# Minibinder substitutions against a Bacteriovoracales 2OG-Fe(II) oxygenase family protein

Target sequence: MHIIKDQELLKNGHLVKTFPMGDEVILMIKKQDYLELDRWIQEKLQKDGALFNELYQYANFNSIEHIIAKREAQTDEEGIWHCDGSRNLAFTLSLNLNPNHIEGGELFFRKKGEEQYLTFTPPQLGTLIIFCTGMNGFEHRVGKVTKGERLTFAGWCSL

Starting binder: MKIYTFEELKEEIKKVYEKHLEEKKKEPSREIFKELLNLSKEIQMLENKEERKIAKELIKEYFKNVLGFEDVLGLIYPA

Here is the predicted structure of the unmutated complex.
Amino acid sequence: MHIIKDQELLKNGHLVKTFPMGDEVILMIKKQDYLELDRWIQEKLQKDGALFNELYQYANFNSIEHIIAKREAQTDEEGIWHCDGSRNLAFTLSLNLNPNHIEGGELFFRKKGEEQYLTFTPPQLGTLIIFCTGMNGFEHRVGKVTKGERLTFAGWCSL
Amino acid sequence: MKIYTFEELKEEIKKVYEKHLEEKKKEPSREIFKELLNLSKEIQMLENKEERKIAKELIKEYFKNVLGFEDVLGLIYPA
Repeated sequence: MHIIKDQELLKNGHLVKTFPMGDEVILMIKKQDYLELDRWIQEKLQKDGALFNELYQYANFNSIEHIIAKREAQTDEEGIWHCDGSRNLAFTLSLNLNPNHIEGGELFFRKKGEEQYLTFTPPQLGTLIIFCTGMNGFEHRVGKVTKGERLTFAGWCSL
Repeated sequence: MKIYTFEELKEEIKKVYEKHLEEKKKEPSREIFKELLNLSKEIQMLENKEERKIAKELIKEYFKNVLGFEDVLGLIYPA
């Protein structure tokens, strides 16, 4: 039984999509209303929600974890290469209103054991990157933010 | 979601690790991972950048030898 249901995703390890971001979300971001943002994404991730349905096209799963991920300049916290372990699928949904003001914060993505990697600079609001975990032999890390603020919904889908 | 002070959050991280040890399994249970997710959410709410860094490093240090550490890393280094 295949957990990943998409051949391009299996081959390349990732997909890039756009998810609709209404004015209410933009307002929540400007107000830094992370509680309302968390509630918003939870609604979209409920069964038959728009984000749930988008993700379910690509993998079988019955549970979803999500978190608002914020990375700011002047932290020594850079991501390390990791694979998200036993999760079936991972995703990141951009909340960046002004991505051109961000330096660093790249998502680096590669097959385990390879030195070559893909680089995703912080994308515009509503960019949805869906990607494979270590279960399909991929790993990723987020580079240090050196200017501005990188904000995303990060999430994971599991059985 | 409860808002914790930084000192409260450090104590909660320690308590979650102690619960894991009491389970006497190399791999943390689903319940432990749920608590870790909630702690990571609270860490993201800390205003102080250095406190956020320290809290994430504390989770990493406590859990570095568990089976499933890659799942823990995902929670503290979300994309």

All structures and outcomes described here are a model's predictions and have not been verified by experiment.

## F33L and K49P

Binder Phe33, in helix 2, had no stable target contact. Lys49, early in helix 3, touched target Glu72, Ala73 and Thr75. The mutant scored above the starting design and became the parent. Leu33 grazed target Glu65, Pro49 kept only Thr75, and binder Arg52 gained a salt bridge to target Asp76. Proline may suit this helix start, though neither substitution was tested alone.

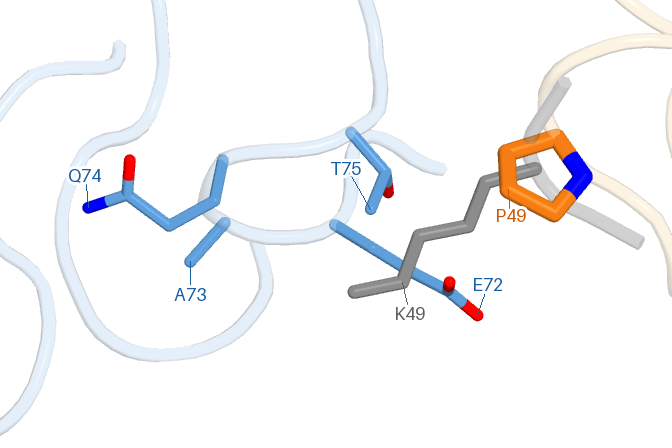
K49P beside target Glu72 and Thr75, with the old side chain gray, the new one orange and target residues blue. Here and below, any dashes link polar atoms that lie close in one sampled model; the discussion ignores those that don't recur across predictions.

## L37Y and M45I

In binder helix 2, Leu37 lay against target Glu65 and Ile67, and Met45 against target Tyr34. Predicted binding improved, and this mutant became the parent. Tyr37 added packing and a backbone hydrogen bond at target His66, while Ile45 also reached target Ile68. Both probably covered this target strand more fully.

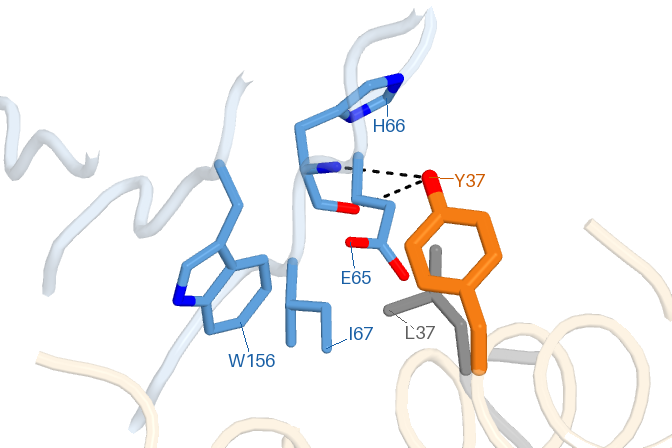
L37Y with target Glu65, His66 and Ile67.

## S40H and P49Y

Binder Ser40 only brushed target Ile67, and Pro49 rested on target Thr75. The mutant scored far below the parent. Tyr49 hydrogen-bonded to the Thr75 backbone and His40 remained marginal, but binder Tyr37 and Lys41 lost target His66. The added bulk may have shifted helix 2.

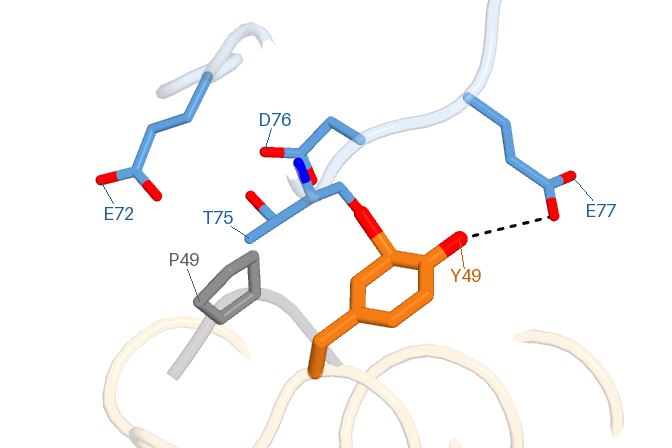
P49Y near target Thr75 and Asp76.

## Y37W and R52Y

Binder Tyr37 spanned target Glu65 to Ile67, and Arg52, in helix 3, formed salt bridges with target Glu72 and Asp76. Predicted binding fell sharply. Trp37 kept the backbone hydrogen bond to target His66 but no longer packed against it. Neutral Tyr52 could not replace the salt bridges, a likely part of the cost.

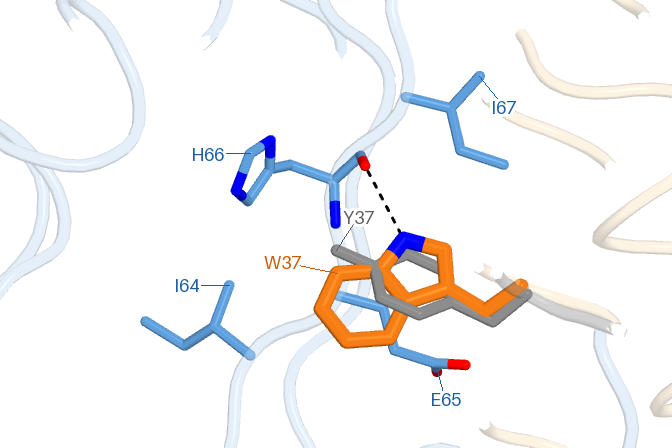
Y37W with target Glu65, His66 and Ile67.

## K41E, I45G and R52K

Binder Lys41 paired with target Asp38 and touched His66, Ile45 contacted target Tyr34 and Ile68, and Arg52 bridged target Glu72 and Asp76. The result was a large reduction in predicted binding. Glu41 put a negative charge beside Asp38, Gly45 gave up the hydrophobic contacts, and Lys52 held only Asp76. Any of these could have contributed.

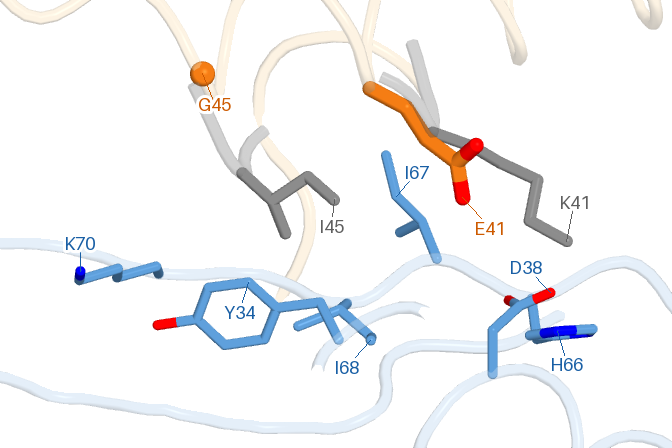
K41E and I45G near target Tyr34, Asp38 and Ile68.

## Y37H, E47L and R52W

Binder Tyr37 covered target Glu65 to Ile67, loop residue Glu47 skimmed target Lys70 and Glu72, and Arg52 paired with target Glu72 and Asp76. This mutant scored well below the parent. His37 kept the backbone hydrogen bond but lost Ile67, Leu47 made no lasting contact, and Trp52 merely grazed Asp76. Losing the positive charge beside these acids was again a plausible cause.

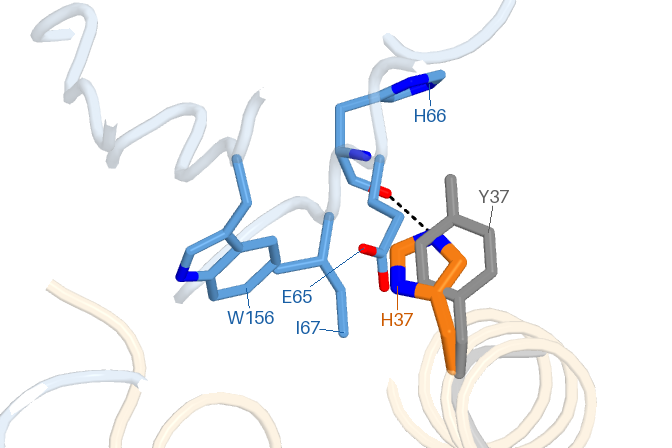
Y37H with target Glu65, His66 and Ile67.

## E70Q and G74A

In binder helix 4, Glu70 lay against target His82 and Cys83 and hydrogen-bonded to the Cys83 backbone. Gly74 had only faint contacts, including target Asp84 and Trp156. Predicted binding was essentially unchanged, and the parent was kept. Gln70 preserved the glutamate's contacts, suggesting that the charge was dispensable. Ala74 nestled against Asp84 and Trp156 without evident benefit.

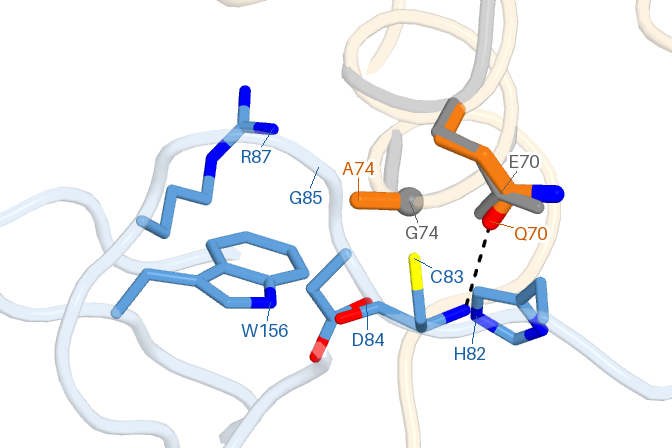
E70Q and G74A near target His82, Cys83, Asp84 and Trp156.

## E50R and P78E

Binder Glu50 touched target Thr75. Pro78, in the tail, sat against target Ala69 and Trp156, with a backbone hydrogen bond to target Arg71. The mutant fell far below the parent. Arg50 hardly reached Thr75. Glu78 formed a salt bridge with Arg71 but left Trp156, and binder Ala79 lost its hydrogen bond to target Thr92. A flexible, charged residue may fit this partly hydrophobic site poorly.

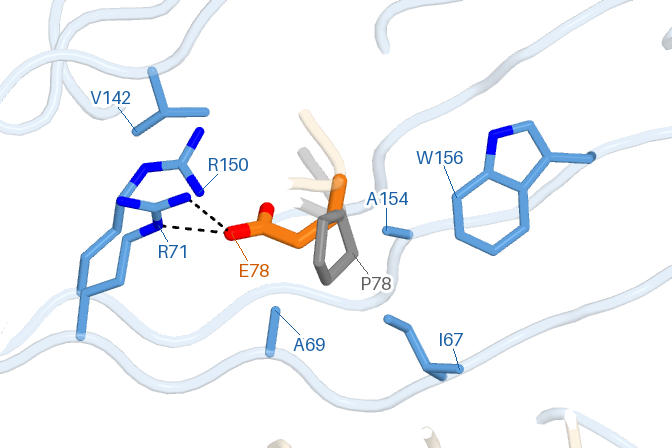
P78E among target Ala69, Arg71 and Trp156.

## S40G and K41G

Binder Ser40 lightly touched target Ile67, while Lys41 engaged target Asp38 and His66. Predicted binding was greatly reduced. The Asp38 salt bridge disappeared, binder Tyr37 lost His66, and binder Gln44 lost Ile67. Adjacent glycines probably also loosened helix 2.

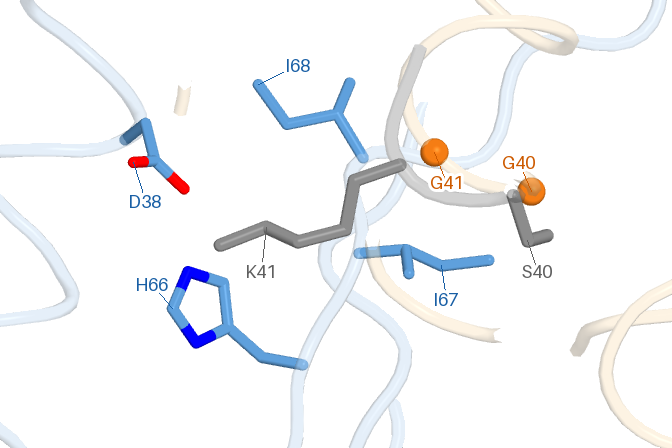
S40G and K41G near target Asp38, His66 and Ile67.

## Q44S and L73F

Binder Gln44 rested against target Ile67, and Leu73, in helix 4, against target Ile80 and His82. The pair scored far below the parent. Ser44 seemed too short to maintain its packing. Phe73 exchanged His82 for target Gly79, and binder Glu70 lost target Cys83, so the ring may have displaced helix 4.

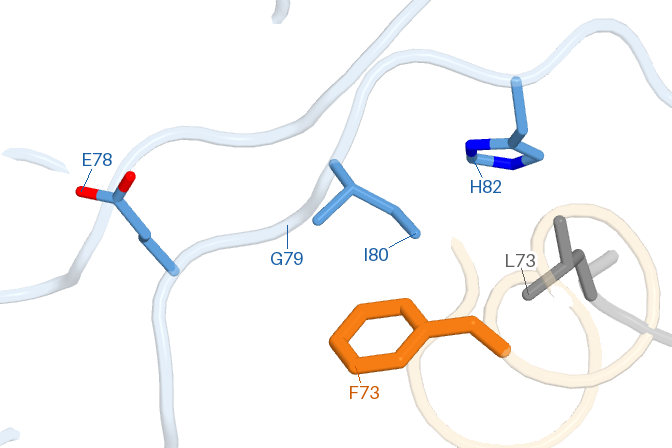
L73F with target Gly79, Ile80 and His82.

## I3L, E47P and G68N

All of these lay in binder loops. Ile3 grazed target Leu35, Glu47 skimmed target Lys70 and Glu72, and Gly68 had no persistent contact. The mutant scored above the parent and replaced it. Leu3 settled against Leu35, while Pro47 and Asn68 stayed peripheral. Binder Glu70 gained a hydrogen bond to the target Asp84 backbone, though other contacts were lost. Better packing or a stiffer loop may have helped, but the contacts single out no cause.

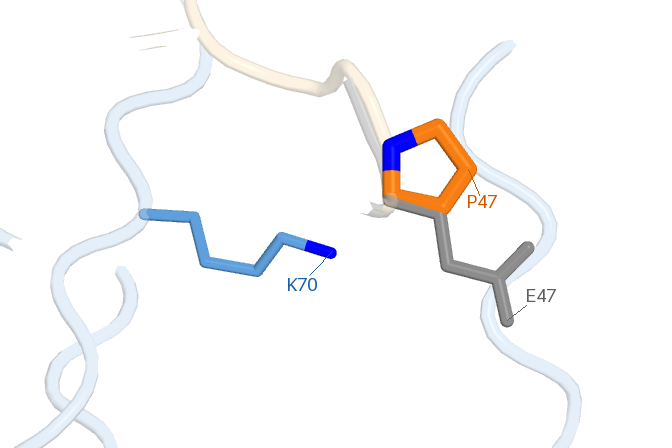
E47P beside target Lys70.

## S40A, E50T and E70Y

Binder Ser40 brushed target Ile67, Glu50 contacted target Thr75, and Glu70 hydrogen-bonded to the backbone of target Cys83 and Asp84. Predicted binding was reduced. Ala40 remained marginal and Thr50 largely lost Thr75. Tyr70 lay against target His82 and Cys83 without those hydrogen bonds, which likely mattered.

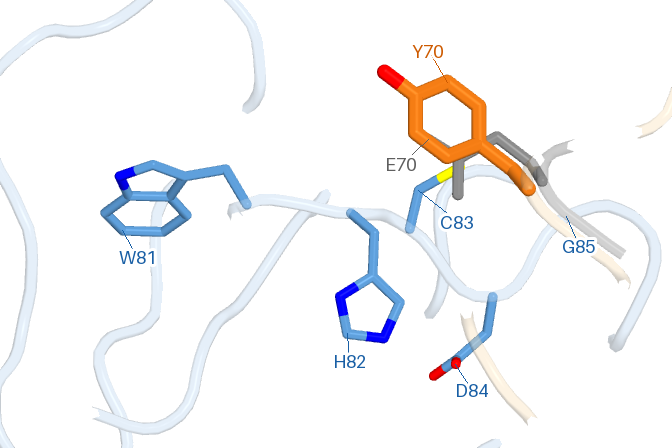
E70Y near target His82, Cys83 and Asp84.

## E70D, D71N and Y77F

Binder Glu70 bonded to the target Cys83 and Asp84 backbone, and Asp71 to target Ser86 and Arg87. Tyr77 lay against target Gly79 and Ile80, with a backbone hydrogen bond to target His82. The mutant scored about level with the parent, which stayed. Asp70 kept the Cys83 bond, Asn71 kept the aspartate's bonds, and Phe77 kept the packing. The lost bonds to Asp84 and His82 apparently mattered little.

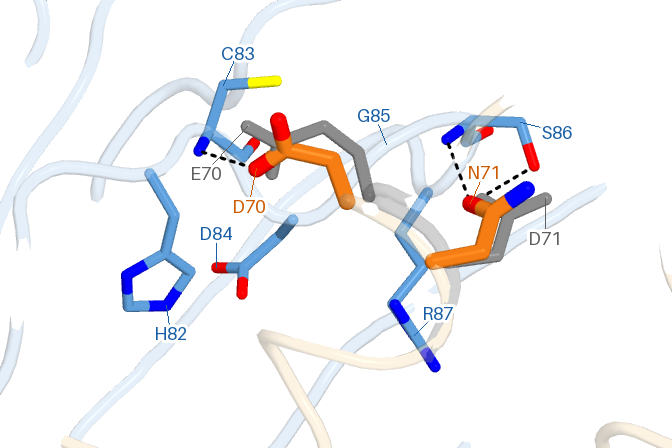
E70D and D71N along the target loop from His82 to Arg87.

## L46Q and L73Q

Binder Leu46, in a loop, only grazed target Lys70, while Leu73 sat against target Ile80 and His82. This mutant scored below the parent. Gln46 made no stable contact, and Gln73 scarcely reached either partner. A polar side chain probably suited the surface around Ile80 less well than leucine.

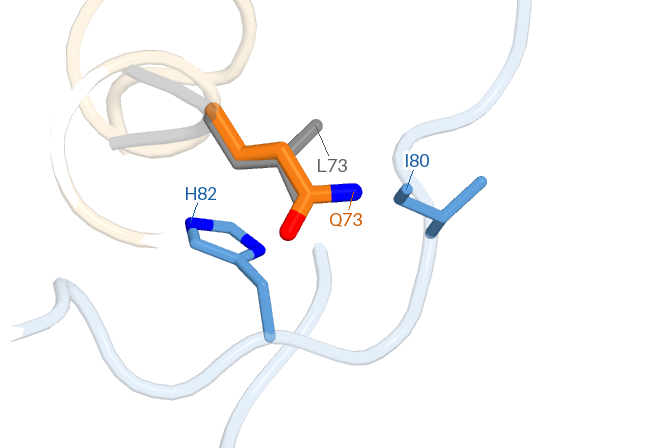
L73Q with target Ile80 and His82.

## L46V and E70Y

Binder Leu46 had slight contact with target Lys70, and Glu70 held the backbone of target Cys83 and Asp84. Predicted binding dropped. Val46 lost touch with the target, and Tyr70 again packed without hydrogen bonding. Both Tyr70 mutants declined with different accompanying substitutions, which pointed toward the tyrosine without isolating it.

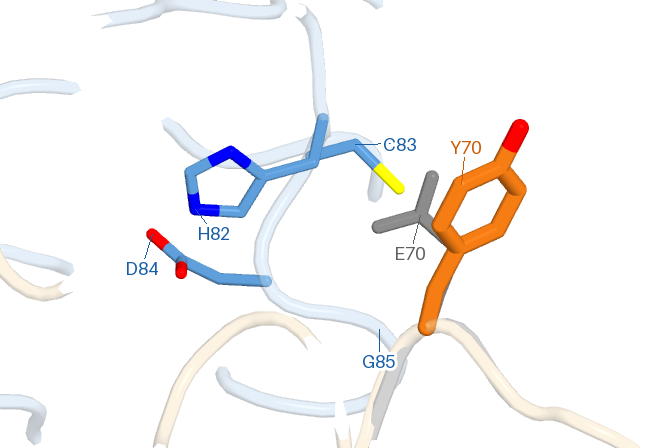
E70Y beside target Cys83 and Asp84.

## L3K, P49K and E70K

Binder Leu3 touched target Leu35, Pro49 touched target Thr75, and Glu70 engaged target His82, Cys83 and Asp84. The mutant scored far below the parent. Lys3 kept Leu35 and Lys49 added target Glu72, but Lys70 retained only His82, and binder Arg52 lost its salt bridge to target Asp76. Lysine cannot accept hydrogen bonds as glutamate does, which may explain part of the decline.

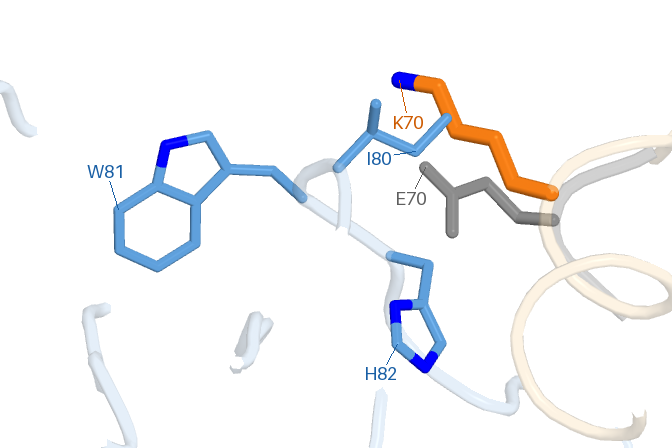
E70K near target Ile80 and His82, with the old binder laid onto the new pose.

## Final design

The best design was the I3L, E47P and G68N mutant, which also carried F33L, K49P, L37Y and M45I. It scored far above the starting design, with a confidently predicted interface.

Final sequence: MKLYTFEELKEEIKKVYEKHLEEKKKEPSREILKELYNLSKEIQILPNPEERKIAKELIKEYFKNVLNFEDVLGLIYPA

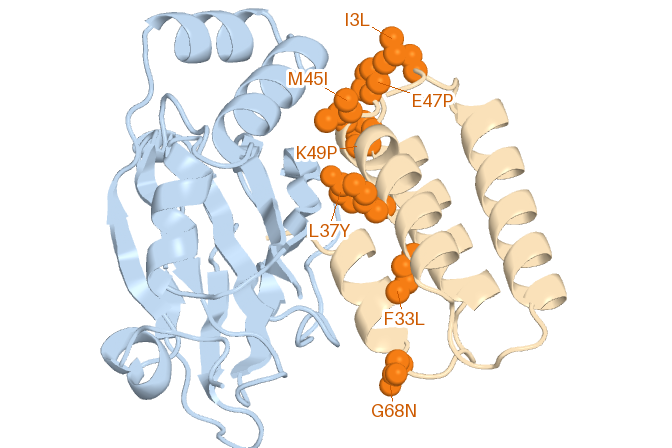
The final complex, with the target pale blue, the binder pale orange and side chains that differ from the start as orange spheres.

## What the predictions favor

Substitutions were always combined, so these preferences are inferences. Along the target's Glu65 to Ile68 strand, the predictions favored binder Tyr37, Gln44 and hydrophobic Ile45. They also favored positive side chains facing target acids: Lys41 at Asp38, and Arg52 at Glu72 and Asp76. Binder Leu3 against target Leu35, and prolines at binder positions 47 and 49, accompanied gains.

At the target's Ile80 to Arg87 loop, binder position 70 suited a hydrogen-bond acceptor (Glu, Gln or Asp) able to reach the Cys83 backbone. Binder position 71 accepted Asp or Asn, 73 did best with Leu, and 77 accepted Tyr or Phe. In the binder tail, Pro78 against target Trp156 and the backbone bonds from Ala79 to target Thr92, Arg150 and Thr152 appeared worth preserving.

The predictions disfavored binder designs with glycines in the contact face of helix 2, Trp or His at 37, an acid at 41 or 78, aromatics at 49 or 52, Tyr or Lys at 70, and Phe or Gln at 73.